Designing an antibody Fv against a DUF2442 domain-containing protein

This site on a DUF2442 domain-containing protein from a Chloroflexota bacterium mixes acidic side chains with arginines and small hydrophobic patches. A binder has to cover the greasy parts without burying unpaired charges. All structures and binding effects here are inferred by computation, not observed.

Target sequence: MSISPNKIAQAKSLYFDAERIHVLLSDGREISAPLEWFPRLRNATDEQRQQWELIGGGVGIHWEAIDEDISVAGLLGLPND

Starting Fv: VH: QVQLVQSGAEVKKPGSSVKVSCKASGGTLSDDEISWVRQAPGQGLEWMGWIIAVSGRTNYAQKFQGRVIITADESSNTAYMELNSLKSEDTAVYYCAKEVITYSSSSSKKKTKKEVIWGQGTMVTVSS VL: DIVLTQTPLSLPVSLGDQASISCRSSQSLEDNFFHIKHHWYLQKPGQSPKLLIYKESNRASGVPDRFSGSGSGTDFTLKISRVEAEDLGVYFCSQTAFYRTITFGAGTKLELK

Co-folded model of the target and the binder:
């Protein structure tokens, strides 16, 4: 059956340090972004930050407790679409 | 509890600029994004952009790119929207808006409720 | 760019009627709808807009349960089970896209016959 040959690398997991979120991707890259980009995550407790789920097989990451969404395409600086 | 109070109405000539302020009280601007939305008389709503006050990060609607500058001053808890090279079609009410989120902790799966707080609006009239 | 098309643009009603307003998006994210969130606002005459429904079907704080939202893909609907005088005004659909860019529909005026 056909595949999606233009799929963007997908999030697999993530972790935080004091200033940044780090997202591990399906293609082996790790992308970091400042928590200042995501005030809800910056102000969240460690427990809230850990309660994430992948959406669309990893095209996005959702935190229900703080209603935050991050897209992998957005972290990579790809055009909005 | 959070309230957004905007600066007063302005009358401007074509080619000039306007800077509208939006001061928060009962809360802080620095913990989330502030959006700017305008509405021409008898027309619909038009998003202009937002700012995250703590970082200064902005995102502008393509229509306004190059003419709009959104800034924030954390010390005064105030956001600003400046629109340059004014034309008559820029006559509108300009709003600032901020989301407020409330959390339920009744179970291990937390639920949220949303509210959006809007400023009272600032009428900007551009006429010759 | 995303275009939101509302129908009807004007909806005359009698108090107590059921009302239904449609919003169609020019783009569908069949595989990834978490990137786009659909909302509804009401603007009463002389007032700032107020959030009614967020993320397709969730009622905002203080919104009566006679308001319900539904839809997926490209088609979204706001229903009012029994129109009251306080419900009159202009209804806007809205989408928050990737990196939180925002688009509004042109509006639907709910007005008395």
């Amino acid at each position: 059956m056909s595949i999606s040959p233009n799929k963007i690398a997908q999030a697999k997991s993530l972790y935080f340090d004091a200033e940044r979120i780090h997202v591990l991707l399906s293609d082996g890259r790790e992308i970091s972004a400042p928590l200042e980009w995501f005030p809800r995550l910056r102000n969240a407790t460690d427990e809230q930050r850990q309660q994430w789920e992948l959406i669309g097989g990893g095209v996005g990451i959702h935190w229900e407790a703080i209603d935050e969404d991050i897209s992998v395409a957005g972290l990579l600086g790809l055009p909005n679409d | 509890q959070v309230q957004l109070v905007q600066s007063g109405a302005e009358v401007k000539k074509p080619g000039s600029s306007v800077k509208v302020s939006c001061k928060a009280s009962g809360g802080t601007l620095s913990d989330d994004e502030i959006s700017w939305v305008r509405q021409a008389p008898g027309q619909g709503l038009e998003w202009m952009g937002w700012i995250i006050a703590v970082s200064g990060r902005t995102n502008y609607a393509q229509k306004f790119q190059g003419r709009v500058i959104i800034t924030a001053d954390e010390s005064s808890n105030t956001a600003y929207m400046e629109l340059n090279s004014l034309k008559s079609e820029d006559t509108a009410v300009y709003y600032c808006a901020k989301e407020v989120i409330t959390y339920s902790s009744s179970s291990s799966k937390k639920k949220t409720k949303k509210e959006v707080i809007w400023g009272q609006g600032t009428m900007v009239t551009v006429s010759s | 760019d995303i275009v939101l098309t509302q129908t009807p643009l004007s909806l005359p009603v009698s108090l107590g009627d059921q009302a239904s307003i449609s919003c169609r998006s020019s783009q569908s994210l069949e595989d990834n709808f978490f990137h786009i969130k659909h909302h509804w606002y009401l603007q009463k005459p002389g007032q700032s807009p107020k959030l009614l429904i967020y993320k397709e079907s969730n009622r905002a704080s203080g919104v009566p349960d006679r308001f319900s939202g539904s839809g997926s893909g490209t088609d979204f609907t706001l229903k009012i089970s029994r129109v009251e005088a306080e419900d009159l005004g202009v209804y806007f659909c809205s989408q928050t896209a990737f990196y939180r860019t925002i688009t509004f529909g042109a509006g639907t005026k709910l007005e008395l016959k």

HC and LC mark the binder's heavy and light chains, numbered sequentially along each; residues without either label are the target's. Each candidate is made from, and compared with, the best design so far, called the reference.

1. HC Val54Arg + Glu99Trp + Tyr103Trp and LC Thr101Asn. HC Val54 grazes Glu36 and Arg42, HC Glu99 salt-bridges Arg40, HC Tyr103 brushes Ala65, and LC Thr101 has no steady partner. The short version: likely worse binding. No reliable pose emerges, but losing the Arg40 charge pair is a plausible cost.

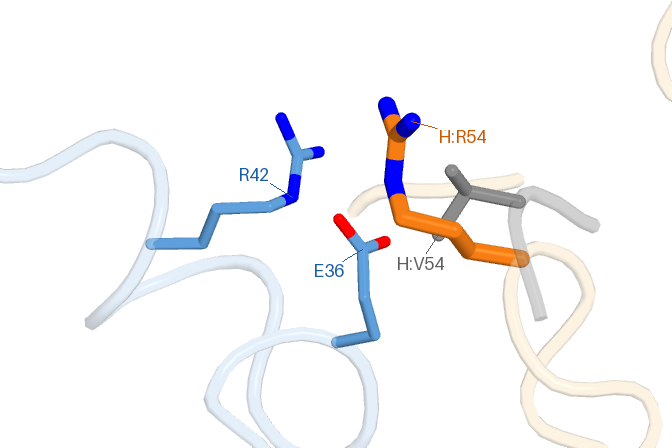
HC Val54Arg beside target Glu36 and Arg42, with the old side chain gray, the new one orange and the target's residues blue. The close-ups each come from a single predicted structure, whose polar contacts are dashed; the description keeps to bonds found in a majority of the models.

2. HC Thr112Phe and LC Lys37Tyr + Arg100Lys. HC Thr112 makes no lasting contact, while LC Lys37 pairs with Asp69 and LC Arg100 with Glu68. These swaps are predicted to make the binder less sticky. Its placement is uncertain, though tyrosine cannot replace lysine's charge opposite Asp69.

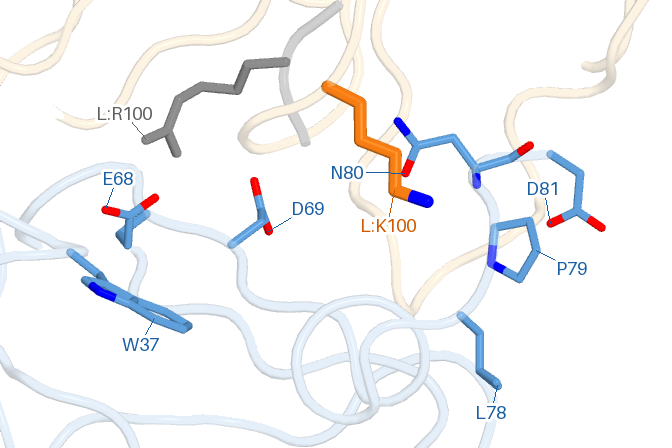
LC Arg100Lys, overlaid on the reference pose, near target Trp37, Glu68 and Asp69.

3. HC Arg57Tyr and LC Phe98Val + Tyr99Val + Thr101Leu. HC Arg57 rests on Trp37, LC Phe98 on Ser71, and LC Tyr99 on Gly74 and Asn80; LC Thr101 is unengaged. Honestly, this mutant looks like a step backward in the model. The pose is unresolved; the short valines may leave the surface around Ser71 poorly covered.

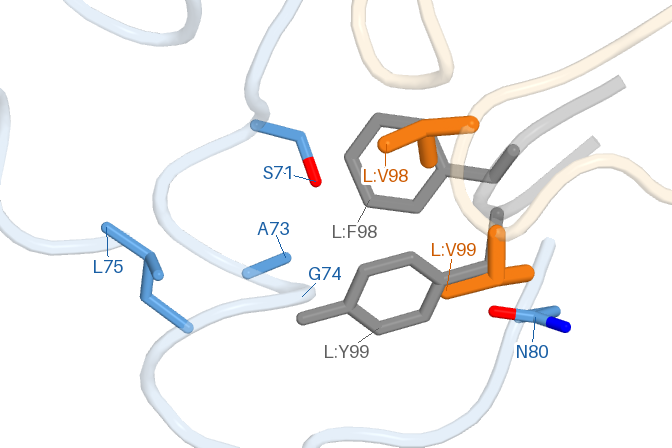
LC Tyr99Val + Phe98Val, overlaid on the reference pose, near target Ser71, Gly74 and Asn80.

4. HC Asp31Glu + Ser55Glu + Lys110Gln and LC Phe98Ile. HC Asp31 skims Pro39 and Asn43, HC Ser55 lies against Glu36, HC Lys110 lacks a steady partner, and LC Phe98 covers Ser71. Carrying these swaps, the binder has impaired predicted binding. No dependable pose results; a glutamate crowding Glu36 is one suspect.

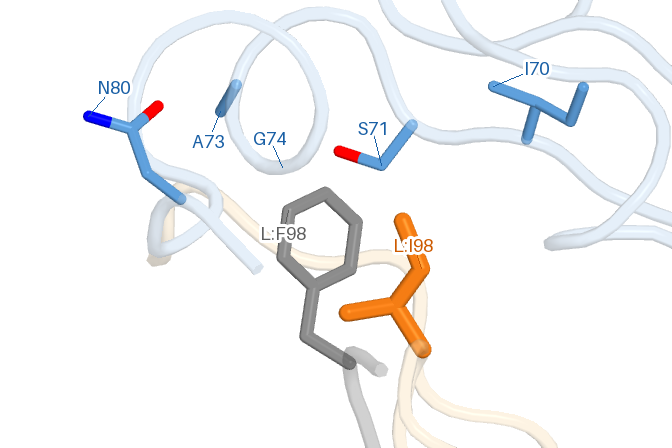
LC Phe98Ile near target Ile70, Ser71 and Asn80.

5. HC Ile52Arg and LC Phe34His + Tyr99Asn + Thr101Ser. HC Ile52 sits on Pro39, LC Phe34 grazes Ile55, LC Tyr99 meets Gly74 and Asn80, and LC Thr101 is free. In short, weaker binding is expected. The new contacts are unclear, but a long, charged arginine may suit proline's nonpolar ring poorly.

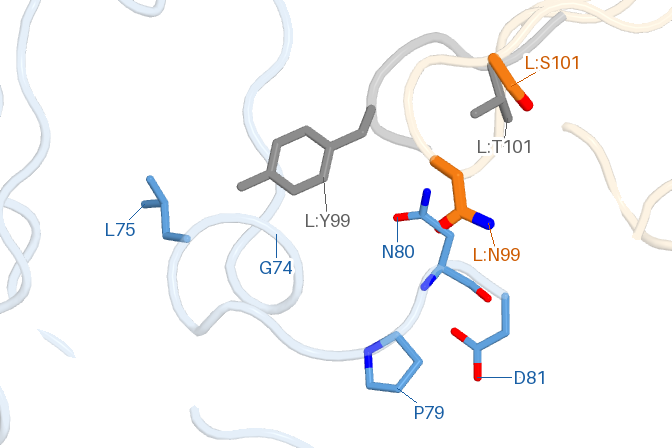
LC Tyr99Asn + Thr101Ser, overlaid on the reference pose, near target Gly74 and Asn80.

6. HC Ile101Leu. The isoleucine only just reaches Arg40. The swap renders the modelled binder stickier, and this becomes the reference. Leucine packs against Arg40, Ile66 and Asp67, while HC Asp32 settles against Arg40 and HC Val54 against Glu36. Moving the branch point one carbon outward probably lets the same volume fit the surface better.

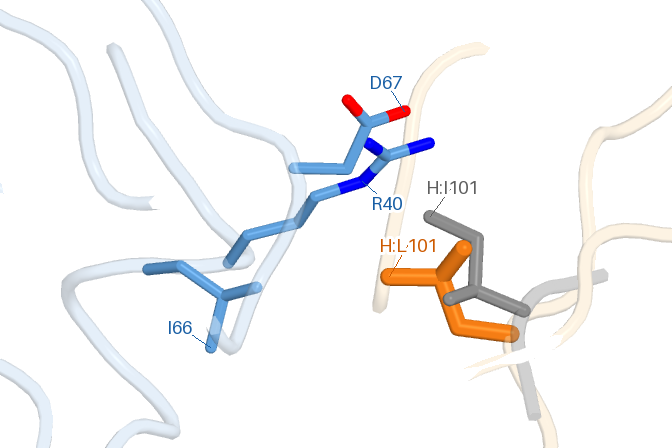
HC Ile101Leu with target Arg40, Ile66 and Asp67.

7. HC Arg57Thr and LC Phe33Tyr + Phe34Gly + Phe98Met. HC Arg57 leans on Trp37; LC Phe33 covers Ile55 and Gly56, LC Phe34 covers Val59, and LC Phe98 meets Ser71 and Asn80. This mutant looks like a large predicted step backward. It has no trustworthy pose; shortening the side chains over Trp37 and Val59 could cost packing.

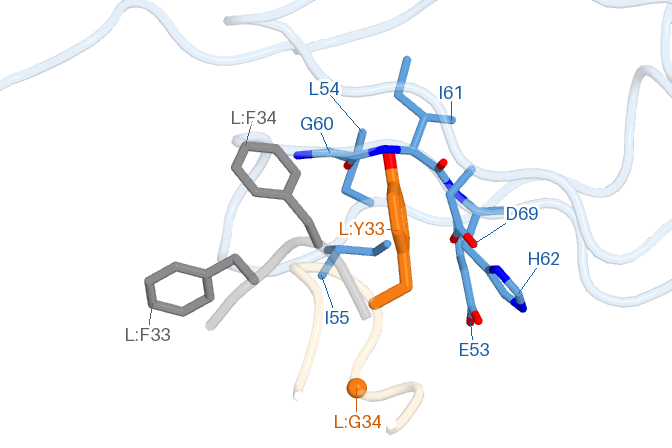
LC Phe33Tyr + Phe34Gly, overlaid on the reference pose, near target Ile55, Gly60 and His62.

8. HC Ser55Gly + Tyr103Asp + Lys114Gly. HC Ser55 touches Glu36, HC Tyr103 now hydrogen-bonds to Gln48, and HC Lys114 pairs with Asp67 while near the like-charged Arg40. With these swaps, computed binding is severely impaired. The pose is uncertain, and each swap removes an interacting side chain, so the cost cannot be apportioned.

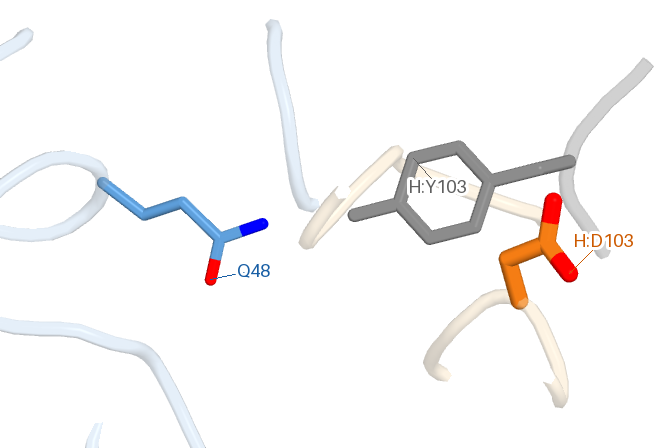
HC Tyr103Asp, overlaid on the reference pose, near target Gln48.

9. HC Tyr103Arg. The tyrosine hydrogen-bonds to Gln48. The short version: likely much worse binding, with no reliable pose. This lone swap suggests that length and hydrogen-bond donors are not enough; the position may need a neutral ring holding a hydroxyl toward Gln48.

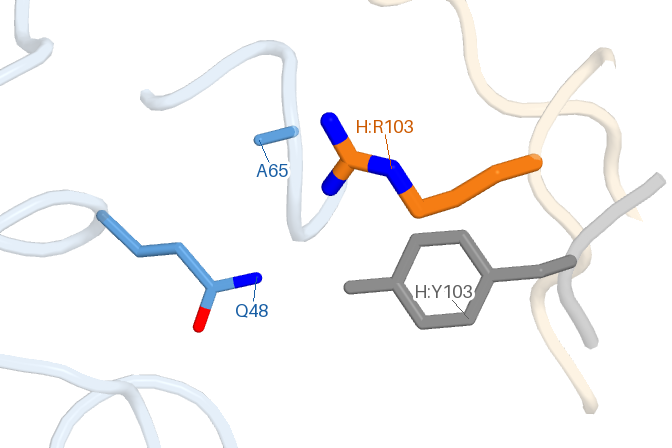
HC Tyr103Arg near target Gln48 and Ala65.

10. HC Asp32Met + Ser55Lys and LC Phe33Trp. HC Asp32 packs and salt-bridges with Arg40, HC Ser55 contacts Glu36, and LC Phe33 lies over Ile55 and Gly56. The model makes this binder less sticky and cannot place it confidently. Methionine gives up the Arg40 charge pair, and lysine may be too long despite complementing Glu36.

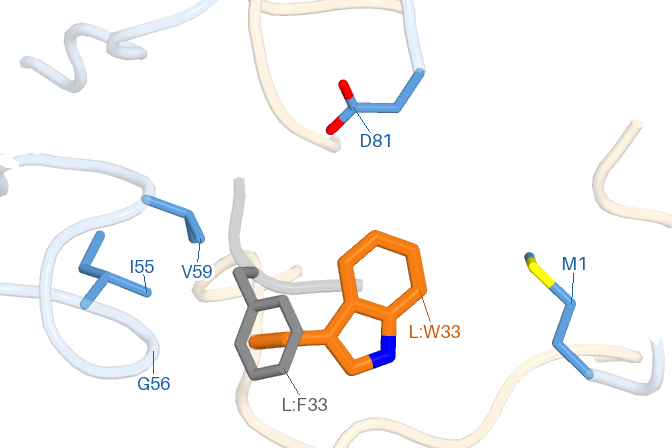
LC Phe33Trp near target Ile55, Gly56 and Val59.

11. HC Ser55Asp. The serine sits against Glu36. Honestly, the prediction looks like a major step backward. No clear pose emerges, but the swap stands alone, and repulsion between neighboring carboxylates is a likely cause.

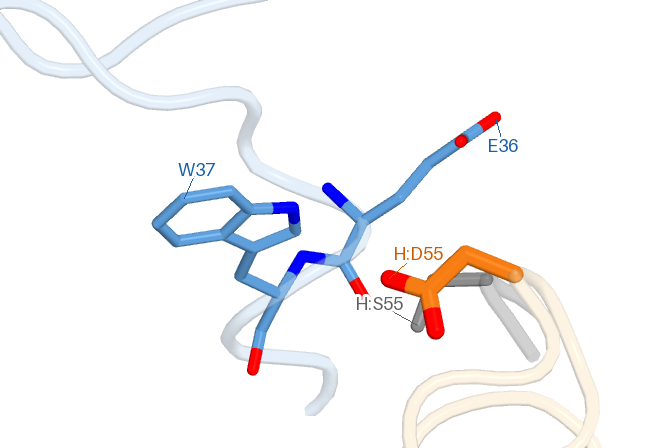
HC Ser55Asp, overlaid on the reference pose, near target Glu36 and Trp37.

12. HC Ser105Asp and LC His35Tyr + Tyr99Asp. HC Ser105 has no stable contact, LC His35 brushes Asp69, and LC Tyr99 rests on Asn80. Carrying these swaps, the binder improves in predicted binding and becomes the reference. LC Tyr35 packs on Val59 as LC Phe34 leaves it, LC Asp99 only grazes Asn80, and HC Asp105 stays unengaged. The larger ring may suit the hydrophobic patch, but no swap is isolated.

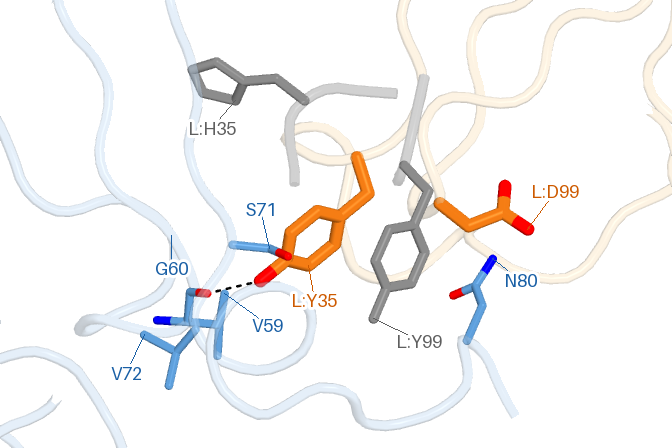
LC His35Tyr + Tyr99Asp near target Val59, Ser71 and Asn80, with the old binder overlaid on the new pose.

13. HC Ile52Val and LC Phe34Lys + Phe98Met + Thr101Ile. HC Ile52 contacts Pro39, LC Phe34 now touches Ile55, LC Phe98 meets Ser71, and LC Thr101 is free. The short version: likely much better binding, and a new reference. HC Val52 keeps Pro39, LC Lys34 disengages, and LC Ile101 brushes Asn80. LC Met98 spreads across Ile55, Val59, Asp69 and Ser71. LC Asp99 gains a backbone-to-backbone hydrogen bond with Asp69, and HC Arg57 reaches Phe38, although HC Glu33 nears the like-charged Glu68. Methionine's flexibility may help, but it also appears in candidate 7, so any benefit probably depends on its neighbors.

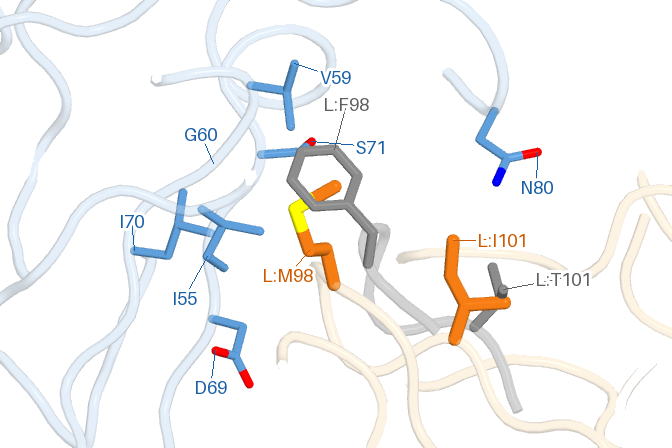
LC Phe98Met + Thr101Ile near target Ile55, Val59, Asp69, Ser71 and Asn80, with the old binder overlaid on the new pose.

14. HC Ser55Met + Leu101Val + Tyr103Lys and LC Arg100Asn. HC Ser55 now hydrogen-bonds to the Glu36 backbone, HC Leu101 packs on Arg40, and HC Tyr103 bonds to Gln48. LC Arg100 pairs with Glu68 and lies against Arg40. These swaps leave the modelled binder far less sticky. HC Met55 touches Pro34, Glu36 and Trp37, but HC Val101 and HC Lys103 lose their partners, and LC Asn100 scarcely reaches its own. The added packing apparently cannot repay the lost hydrogen bonds, salt bridge and cover over Arg40.

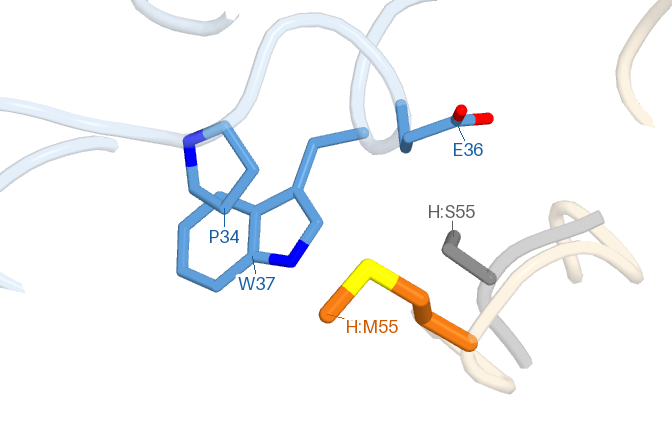
HC Ser55Met with target Pro34, Glu36 and Trp37.

15. HC Val54Arg + Ser55Thr and LC Tyr35Ile. HC Val54 packs on Glu36, HC Ser55 bonds to that residue's backbone, and LC Tyr35 now covers Ile55. This mutant looks like a big step backward in predicted binding. HC Arg54 salt-bridges Glu36 but presses against Arg42, and HC Thr55 lacks the backbone bond. LC Ile35 shifts to His62, while LC Met98 loses Ile55 and LC Phe33 picks it up. Repulsion and disturbed fit plausibly outweigh the new charge pair.

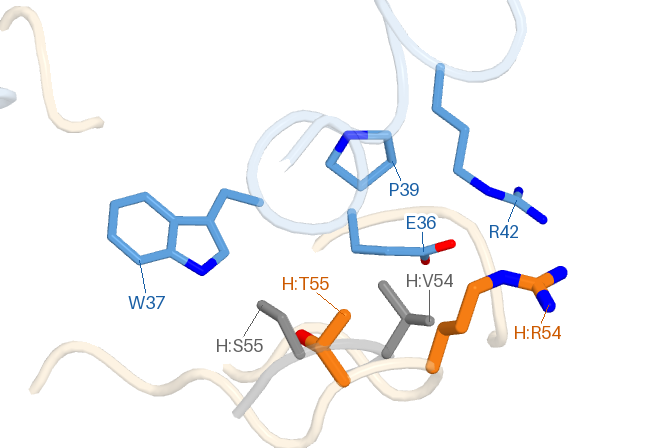
HC Val54Arg + Ser55Thr with target Glu36, Trp37, Pro39 and Arg42.

16. HC Thr112Ser. The threonine grazes Ala65. Carrying this swap, the binder is essentially unchanged in computed binding, so the reference stays. Serine grazes Ala65 too, and HC Ser55 adds contact with Trp37. The lost methyl group probably does little here.

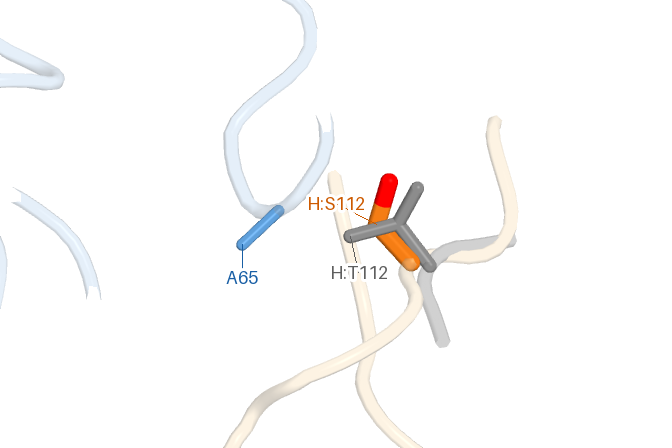
HC Thr112Ser beside target Ala65.

The best design is candidate 13, which also carries the swaps from candidates 6 and 12. It has a confidently modelled interface and is predicted to bind far better than the start.

Final Fv: VH: QVQLVQSGAEVKKPGSSVKVSCKASGGTLSDDEISWVRQAPGQGLEWMGWIVAVSGRTNYAQKFQGRVIITADESSNTAYMELNSLKSEDTAVYYCAKEVLTYSDSSSKKKTKKEVIWGQGTMVTVSS VL: DIVLTQTPLSLPVSLGDQASISCRSSQSLEDNFKYIKHHWYLQKPGQSPKLLIYKESNRASGVPDRFSGSGSGTDFTLKISRVEAEDLGVYFCSQTAMDRIITFGAGTKLELK

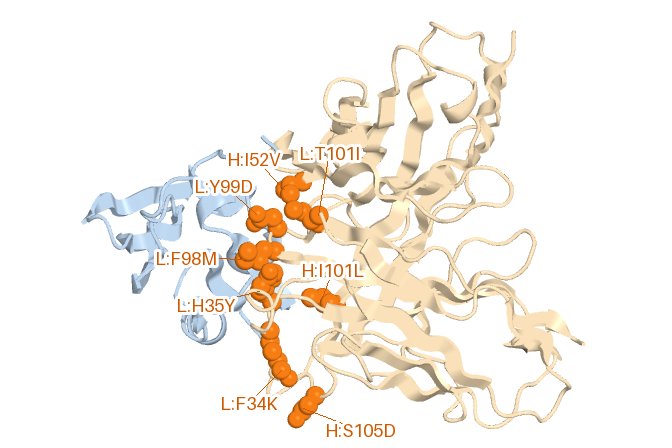
The final complex, with the target pale blue, the binder pale orange and side chains that differ from the start as orange spheres.

The predictions favor matched charges across this site. HC Asp32 and HC Glu99 pair with Arg40, while HC Lys114 and LC Lys37, Lys55 and Arg100 meet the acidic Glu64, Asp67, Glu68 and Asp69. Single swaps give the clearest guidance: leucine at HC 101 against Arg40, tyrosine at HC 103 for Gln48, and serine rather than aspartate at HC 55 beside Glu36.

With support only from grouped swaps, the models also favor compact hydrophobic side chains at HC 52 and 54, arginine at HC 57 over Trp37 and Phe38, and LC Tyr35 and Met98 on the Ile55/Val59 patch, with LC Asp99 hydrogen-bonding to Ser71 and the Asp69 backbone. They disfavor charge or added bulk at HC 55, charged replacements at HC 103, arginine beside Arg42, and giving up established salt bridges.